Side-chain swaps in a nanobody against a Sphingomonas HIRAN domain-containing protein

Target, a HIRAN domain-containing protein from Sphingomonas: MGCNDFSLPAVGEVYDNEDGTSRQDELRLLVPGDVLALVREPDNPHDRMAVAIFTARGVRVGYLRRDRAVWVGSKIDRGYPINVIVERVKGAHLQGAKLGLVMRVNMDGEEPELDEQPVRRAAA

Starting nanobody, numbered sequentially along the chain: QVQLVESGGGLVQPGRSLRLSCAASGYIFRRAIRAWYRQAPGKQRELVASIVYNGKAYYADSVKGRFTISRDNGKNTVYLQMNSLKPEDTAVYYCNVISSPYWGQGTQVTVSS

Modelled complex:
């Protein structure tokens, strides 16, 4: 049966970080399977429920959407063993496109699995 | 309750080496991204190196080729081998997991003639 893994898109990837690092430049370095960290930002002036997404290089690349941030943030606070990896970087094949991040998430301490099946959505 | 304890700092001449250790007491989630940071006087804390559970490591440009992060999975210990030290490496060095806002005391590294 299906595992407890799920896909989760990021938001805010188009903005730069306050320390001058570029979220877009960092996204260009990511490949599927790269490990990510979710970090609560309770002092975020725009949203105390914010959950940021960091790479292993320590660069913020975005946030969880607000509705997801609330319940994922609760799981973080309760000590759930959350594993996050890069599923894919949207727009990576398009020159000049703004890049987006899709993560693969498991909250039960298991390694998230990437779907290696062929993409079947040519009929769009 | 998990505590991270940094050790191995000291005063050394330029060109010398130091090895920092980060020992954990208690449980650290095996897949946590372990990292070394440093903070020089008057500067912001910066990430120096990180390592993920599968052994892949990442480095700041200023230390690449001179510093090596490594991990002993069986002992929850992370190391930072610092070779060819320069005066600009002078800082308090901290270890942490990337998702944690809690910081230890750090270990002072001073590189001076």
């Amino acid at each position: 049966m299906g595992c407890n893994d799920f896909s989760l898109p990021a938001v805010g990837e188009v903005y730069d970080n306050e320390d001058g690092t570029s979220r877009q430049d960092e996204l260009r370095l990511l490949v599927p399977g790269d490990v990510l960290a979710l970090v609560r930002e309770p002092d975020n002036p725009h949203d105390r429920m914010a959950v940021a997404i960091f790479t292993a290089r320590g660069v913020r690349v975005g946030y969880l959407r607000r509705d997801r941030a609330v319940w994922v943030g609760s799981k973080i606070d309760r000590g759930y063993p959350i594993n996050v990896i890069v599923e894919r970087v949207k727009g990576a094949h398009l020159q000049g496109a703004k890049l987006g991040l899709v993560m693969r998430v498991n909250m039960d301490g298991e390694e998230p699995e990437l779907d290696e099946q062929p993409v079947r959505r040519a009929a769009a | 309750q998990v505590q991270l304890v940094e050790s191995g700092g000291g005063l050394v001449q330029p060109g010398r080496s130091l090895r920092l250790s980060c020992a954990a007491s208690g449980y650290i989630f095996r897949r946590a991204i372990r990292a070394w940071y440093r903070q020089a006087p008057g500067k912001q804390r910066e990430l120096v190196a990180s390592i993920v559970y599968n052994g892949k490591a990442y480095y700041a440009d200023s230390v690449k080729g001179r510093f090596t992060i490594s991990r002993d999975n069986g002992k929850n210990t992370v190391y930072l081998q610092m070779n060819s030290l320069k005066p600009e490496d002078t800082a308090v060095y901290y270890c942490n997991v990337i998702s944690s806002p809690y910081w230890g005391q750090g270990t002072q590294v001073t590189v001076s003639s």

Nothing here was measured; every structure and every effect on binding is a prediction.

Trial 1. V52I enlarged a CDR2 valine that rested against target Val35. The variant showed a predicted loss in affinity, so the starting nanobody remained the working design. Ile52 only grazed target Val35 and Ala56, suggesting that the extra carbon spoiled the fit.

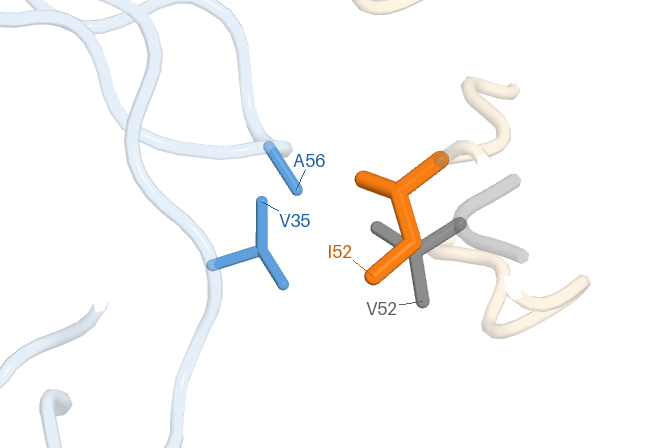
V52I near target Val35 and Ala56, with the old side chain gray, the new one orange and target residues blue. In every panel, a dashed line is a polar contact in that particular model; the text counts only contacts that most of the models share.

Trial 2. F29Y+S50G changed a CDR1 ring lying against target Pro81 and Asn83, and a CDR2 serine hydrogen-bonded to the backbone of target Ala56. The variant was predicted to bind far less tightly than the working design. No reliable pose emerged, so contacts could not explain the drop or separate the swaps.

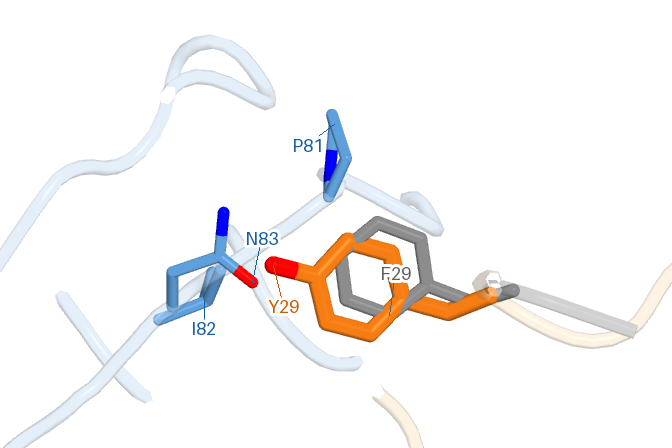
F29Y laid onto the earlier pose, beside target Pro81, Ile82 and Asn83.

Trial 3. I33L+S99L replaced a CDR1 isoleucine touching target Val35 and Ala56, and a CDR3 serine skimming target Leu38 and Val39. With this pair, modelled binding suffered badly. The pose was again uncertain, and either leucine could have been responsible.

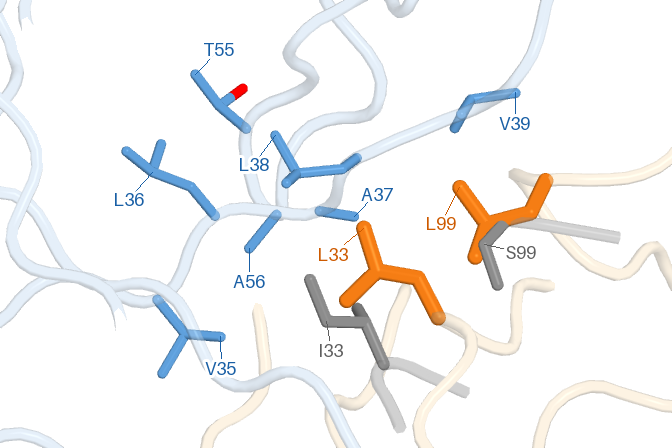
I33L+S99L with target Val35 through Val39, Thr55 and Ala56.

Trial 4. F29W+S99G enlarged the ring on target Pro81 and Asn83 and removed the serine side chain near target Leu38 and Val39. As a result, predicted affinity increased, and both swaps entered the working design. Trp29 leaned on target Pro81, while Gly99 brushed target Val39 and Phe54. A broader ring may have suited the proline, or glycine may have let CDR3 settle; neither swap was tested separately.

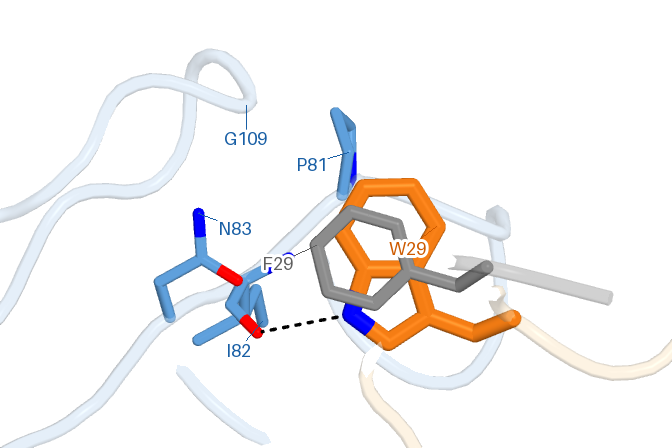
F29W beside target Pro81, Ile82, Asn83 and Gly109.

Trial 5. I98F put a ring in place of the CDR3 isoleucine covering target Phe54, Ala56 and Gly58. The variant was expected to bind more weakly than the working design. Phe98 met target Ala37, Phe54, Thr55 and Ala56 in a shifted pose. Binder Trp29 gained contact with target Asn83, but binder Arg31 lost it, Val52 left target Val35, and Tyr53 lost its hydrogen bond to target Glu111. Accommodating the ring apparently came at the expense of other loops.

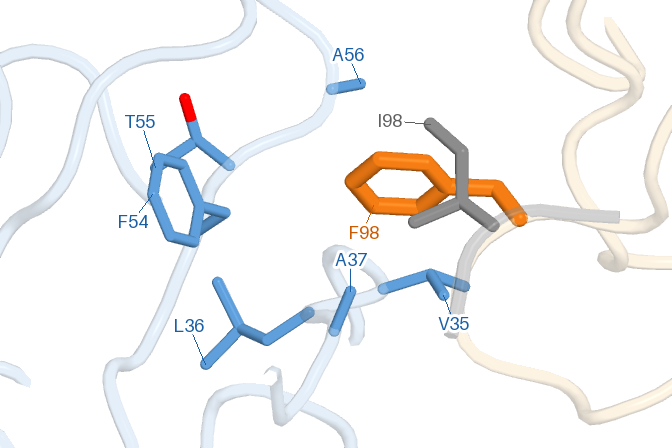
I98F near target Ala37, Phe54, Thr55 and Ala56, with the old binder laid onto the new pose.

Trial 6. G99T added a branched side chain where glycine lightly touched target Val39 and Phe54. The computed result was a large loss in affinity. Thr99 settled against target Val39, but binder Ile98 came away from target Phe54 and Gly58. Bulk here probably pried its neighbour off a more valuable patch.

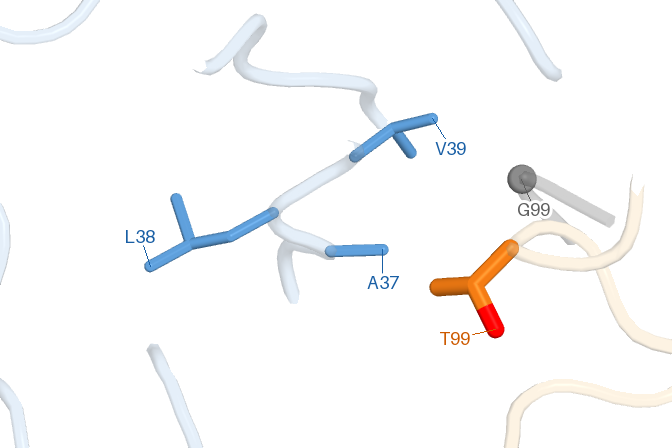
G99T near target Ala37, Leu38 and Val39, with the old binder laid onto the new pose.

Trial 7. S50G+Y53G stripped two CDR2 side chains: the serine bonded to the backbone of target Ala56, and a tyrosine that touched target Val35 and hydrogen-bonded to target Glu111. Taken together, the swaps were predicted to loosen binding. Neither glycine kept a lasting contact, and the pose moved. Binder Trp29 picked up target Val35, Asn83 and Ile85, while Arg31 left target Asn83 and Ile98 left target Phe54 and Gly58. One or both side chains likely helped orient the nanobody.

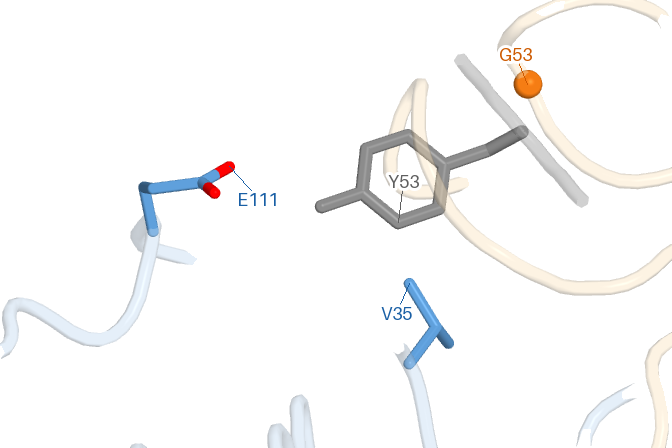
Y53G beside target Val35 and Glu111.

Trial 8. R31W replaced a CDR1 arginine that lay against target Asn83 and formed a salt bridge with target Glu111. Predicted binding was essentially unaffected, and the working design kept arginine. Trp31 spread across target Asn83, Gly109, Glu110 and Glu111. Either this packing offset the lost charge pair, or that pair was worth little.

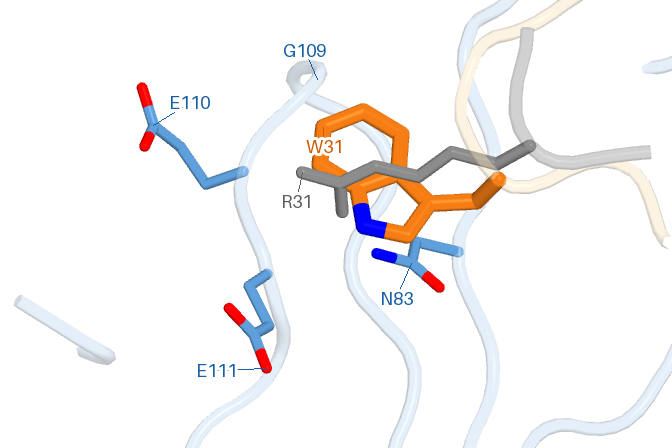
R31W with target Asn83, Gly109, Glu110 and Glu111.

Trial 9. W29R+I98T exchanged the tryptophan on target Pro81 and the isoleucine on target Phe54, Ala56 and Gly58 for polar residues. Computed affinity decreased as a result. Arg29 hydrogen-bonded to the backbone of target Ile82, while Thr98 retained only target Phe54. Reduced nonpolar coverage was a plausible cause, though the arginine may have contributed.

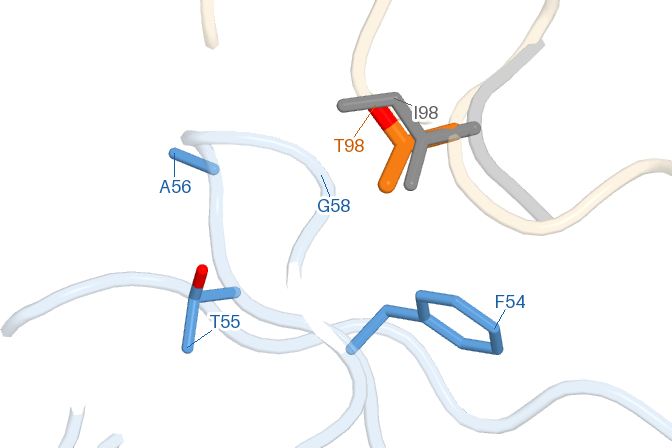
I98T beside target Phe54, Thr55, Ala56 and Gly58.

Trial 10. R31A cut back the arginine that touched target Asn83 and paired with target Glu111. The variant was expected to bind more strongly, and it became the working design. Ala31 made only glancing contact with target Ile82 and Asn83. Binder Tyr53 now reached target Asn83, while binder Tyr58 lost target Arg57. The small residue may have made room for Tyr53, and salt bridges often barely repay the cost of shedding water.

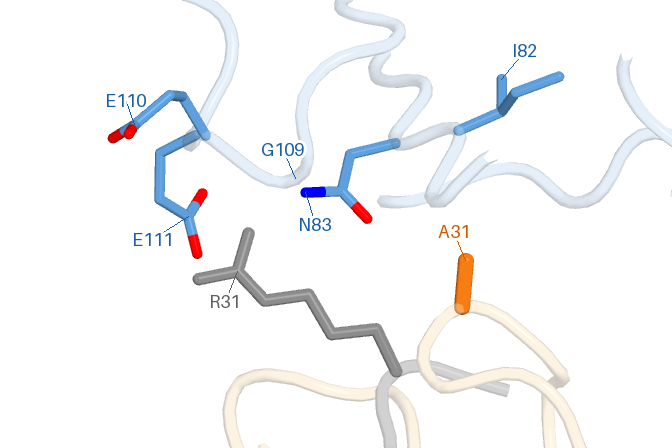
R31A near target Ile82, Asn83 and Glu111.

Trial 11. Y53N+Y58F altered two CDR2 tyrosines. The first touched target Val35, Asn83 and Glu111, hydrogen-bonding to the glutamate, and the second sat on target Ala56. With these swaps, modelled binding suffered. Asn53 offered only a hydrogen bond to target Asn83, whereas Phe58 stayed on target Ala56. That pointed toward the missing Tyr53 side chain, without isolating it.

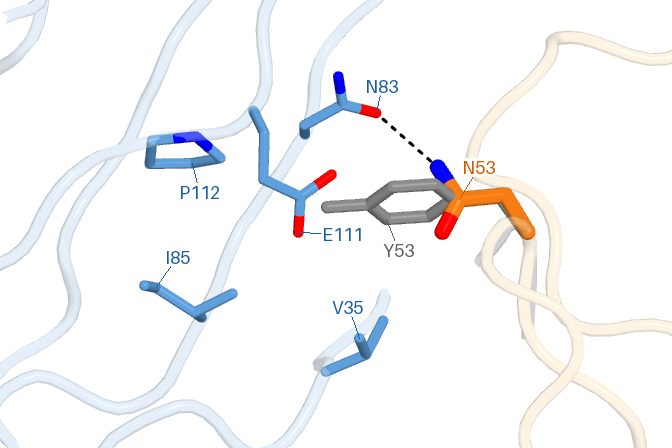
Y53N beside target Val35, Asn83, Ile85 and Glu111.

Trial 12. I98E introduced a charge where isoleucine covered target Phe54, Ala56 and Gly58. Predicted affinity fell sharply. The nanobody adopted a different pose, with Glu98 hydrogen-bonded to the backbone of target Leu38. The original nonpolar patch presumably could not compensate for burying a carboxylate.

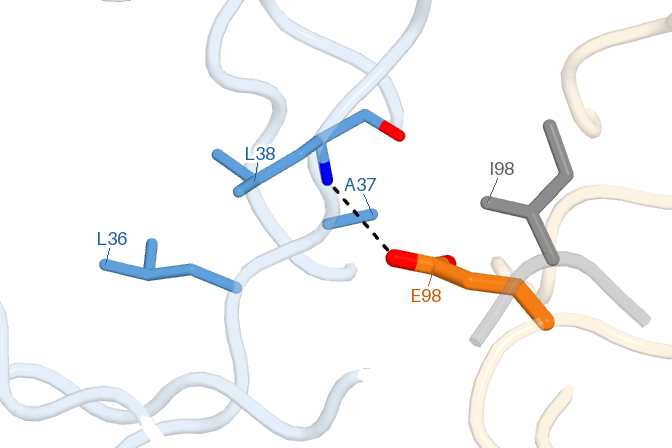
I98E near target Leu36, Ala37 and Leu38, with the old binder laid onto the new pose.

Trial 13. I98P substituted proline for the isoleucine on that same patch. The variant was predicted to bind less tightly than the working design. Pro98 kept target Phe54 and Gly58 but lost Ala56, while binder Ile33 gained target Leu36. Proline's shorter reach or constrained backbone may have outweighed that addition.

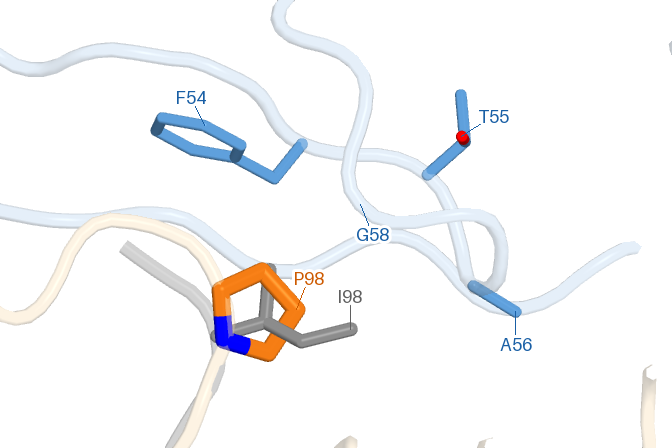
I98P with target Phe54, Thr55, Ala56 and Gly58.

Trial 14. K56H+I98H replaced a CDR2 lysine salt-bridged to target Asp34, along with the isoleucine on target Phe54, Ala56 and Gly58. Computed binding suffered heavily. His56 found no stable partner, while His98 kept the isoleucine's contacts and added a hydrogen bond to the backbone of target Gly58. The lost salt bridge, a polar ring on a greasy surface, or both could have been to blame.

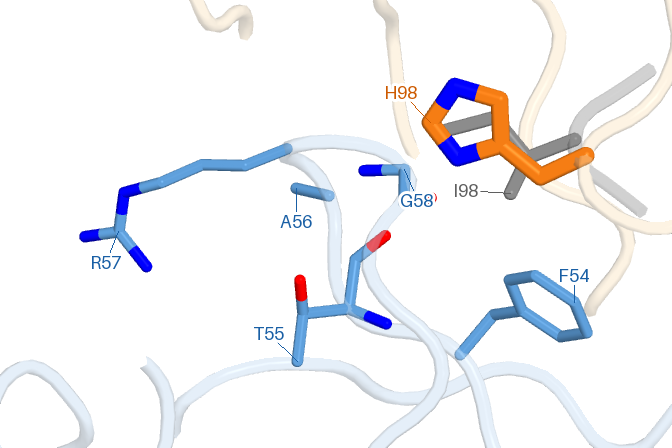
I98H beside target Phe54 through Gly58.

Trial 15. Y58T shrank the tyrosine resting on target Ala56. Predicted affinity held about level, and the working design retained tyrosine. Thr58 only skimmed target Ala56 and Arg57, so the ring seemed to contribute little.

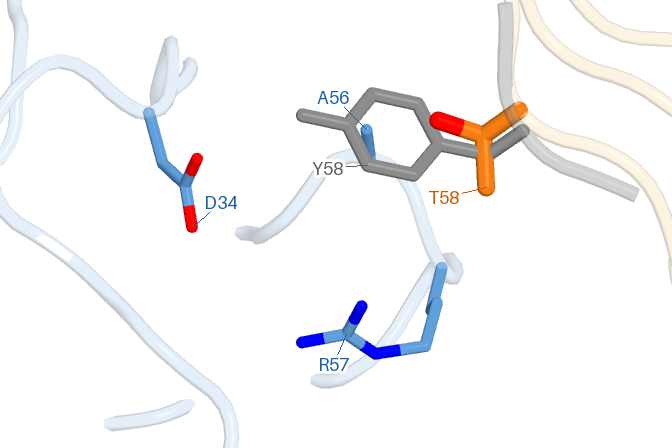
Y58T near target Asp34, Ala56 and Arg57.

Trial 16. W29N replaced a tryptophan that by now had no consistent contact with the target. The variant was expected to show stronger binding and became the working design. Asn29 hydrogen-bonded to the backbone of target Tyr80, and binder Ala31 closed onto target Pro81. A short polar side chain probably let CDR1 sit closer while satisfying a backbone group.

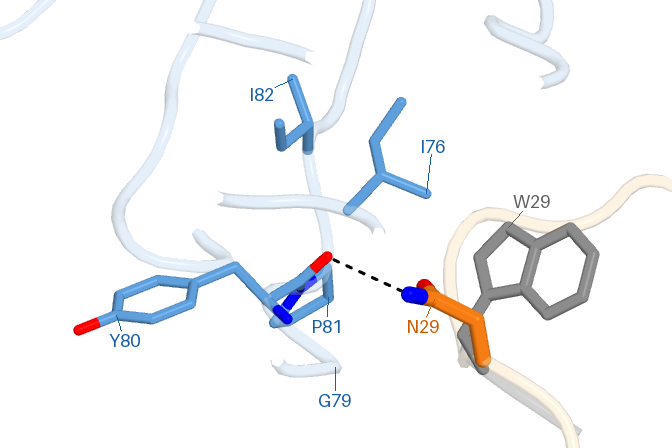
W29N beside target Gly79, Tyr80, Pro81 and Ile82.

Trial 17. I98L moved the branch point of the side chain on target Phe54, Ala56 and Gly58. The prediction was a loss in affinity, so isoleucine stayed. Leu98 touched the same residues, leaving the result unexplained by contacts; finer differences in shape may have mattered.

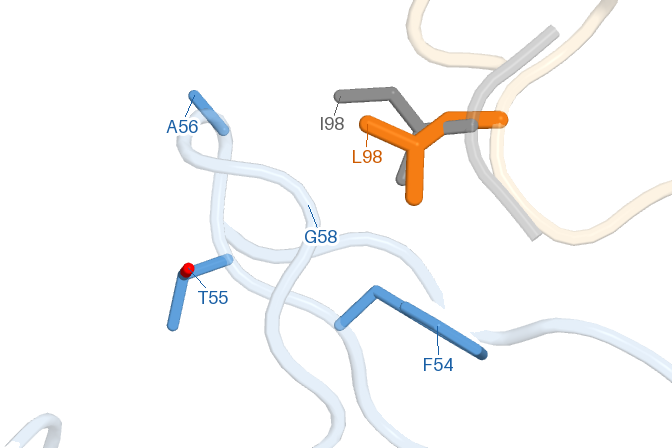
I98L with target Phe54, Thr55, Ala56 and Gly58.

The best design carried F29N+R31A+S99G relative to the start. It was predicted to bind far better than the starting nanobody, with a confidently modelled interface.

Final sequence: QVQLVESGGGLVQPGRSLRLSCAASGYINRAAIRAWYRQAPGKQRELVASIVYNGKAYYADSVKGRFTISRDNGKNTVYLQMNSLKPEDTAVYYCNVIGSPYWGQGTQVTVSS

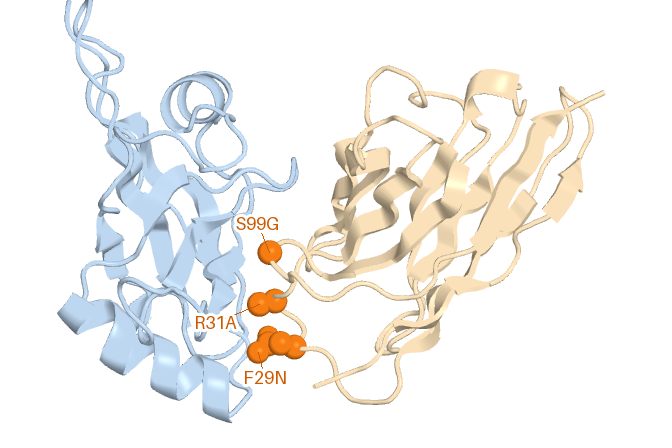
The final complex, with the target pale blue, the binder pale orange and side chains that differ from the start as orange spheres.

Against this target, the predictions favored isoleucine at binder position 98, covering target Phe54, Ala56 and Gly58, with glycine beside it at 99. Phenylalanine, proline, leucine and especially glutamate at 98 each did worse, and threonine at 99 did far worse. In CDR1 they favored small residues: asparagine at 29 for the backbone of target Tyr80, and alanine at 31 against target Pro81.

The predictions also supported keeping binder Val52 on target Val35. Binder Tyr53, bonded to target Glu111, and Ser50 and Ile33, both at target Ala56, looked worth preserving, though they were changed only in paired swaps. Binder position 58 tolerated losing its ring. The main things to avoid were charge on the target's Phe54 patch and added bulk at binder positions 52, 98 and 99, even where it made new local contacts.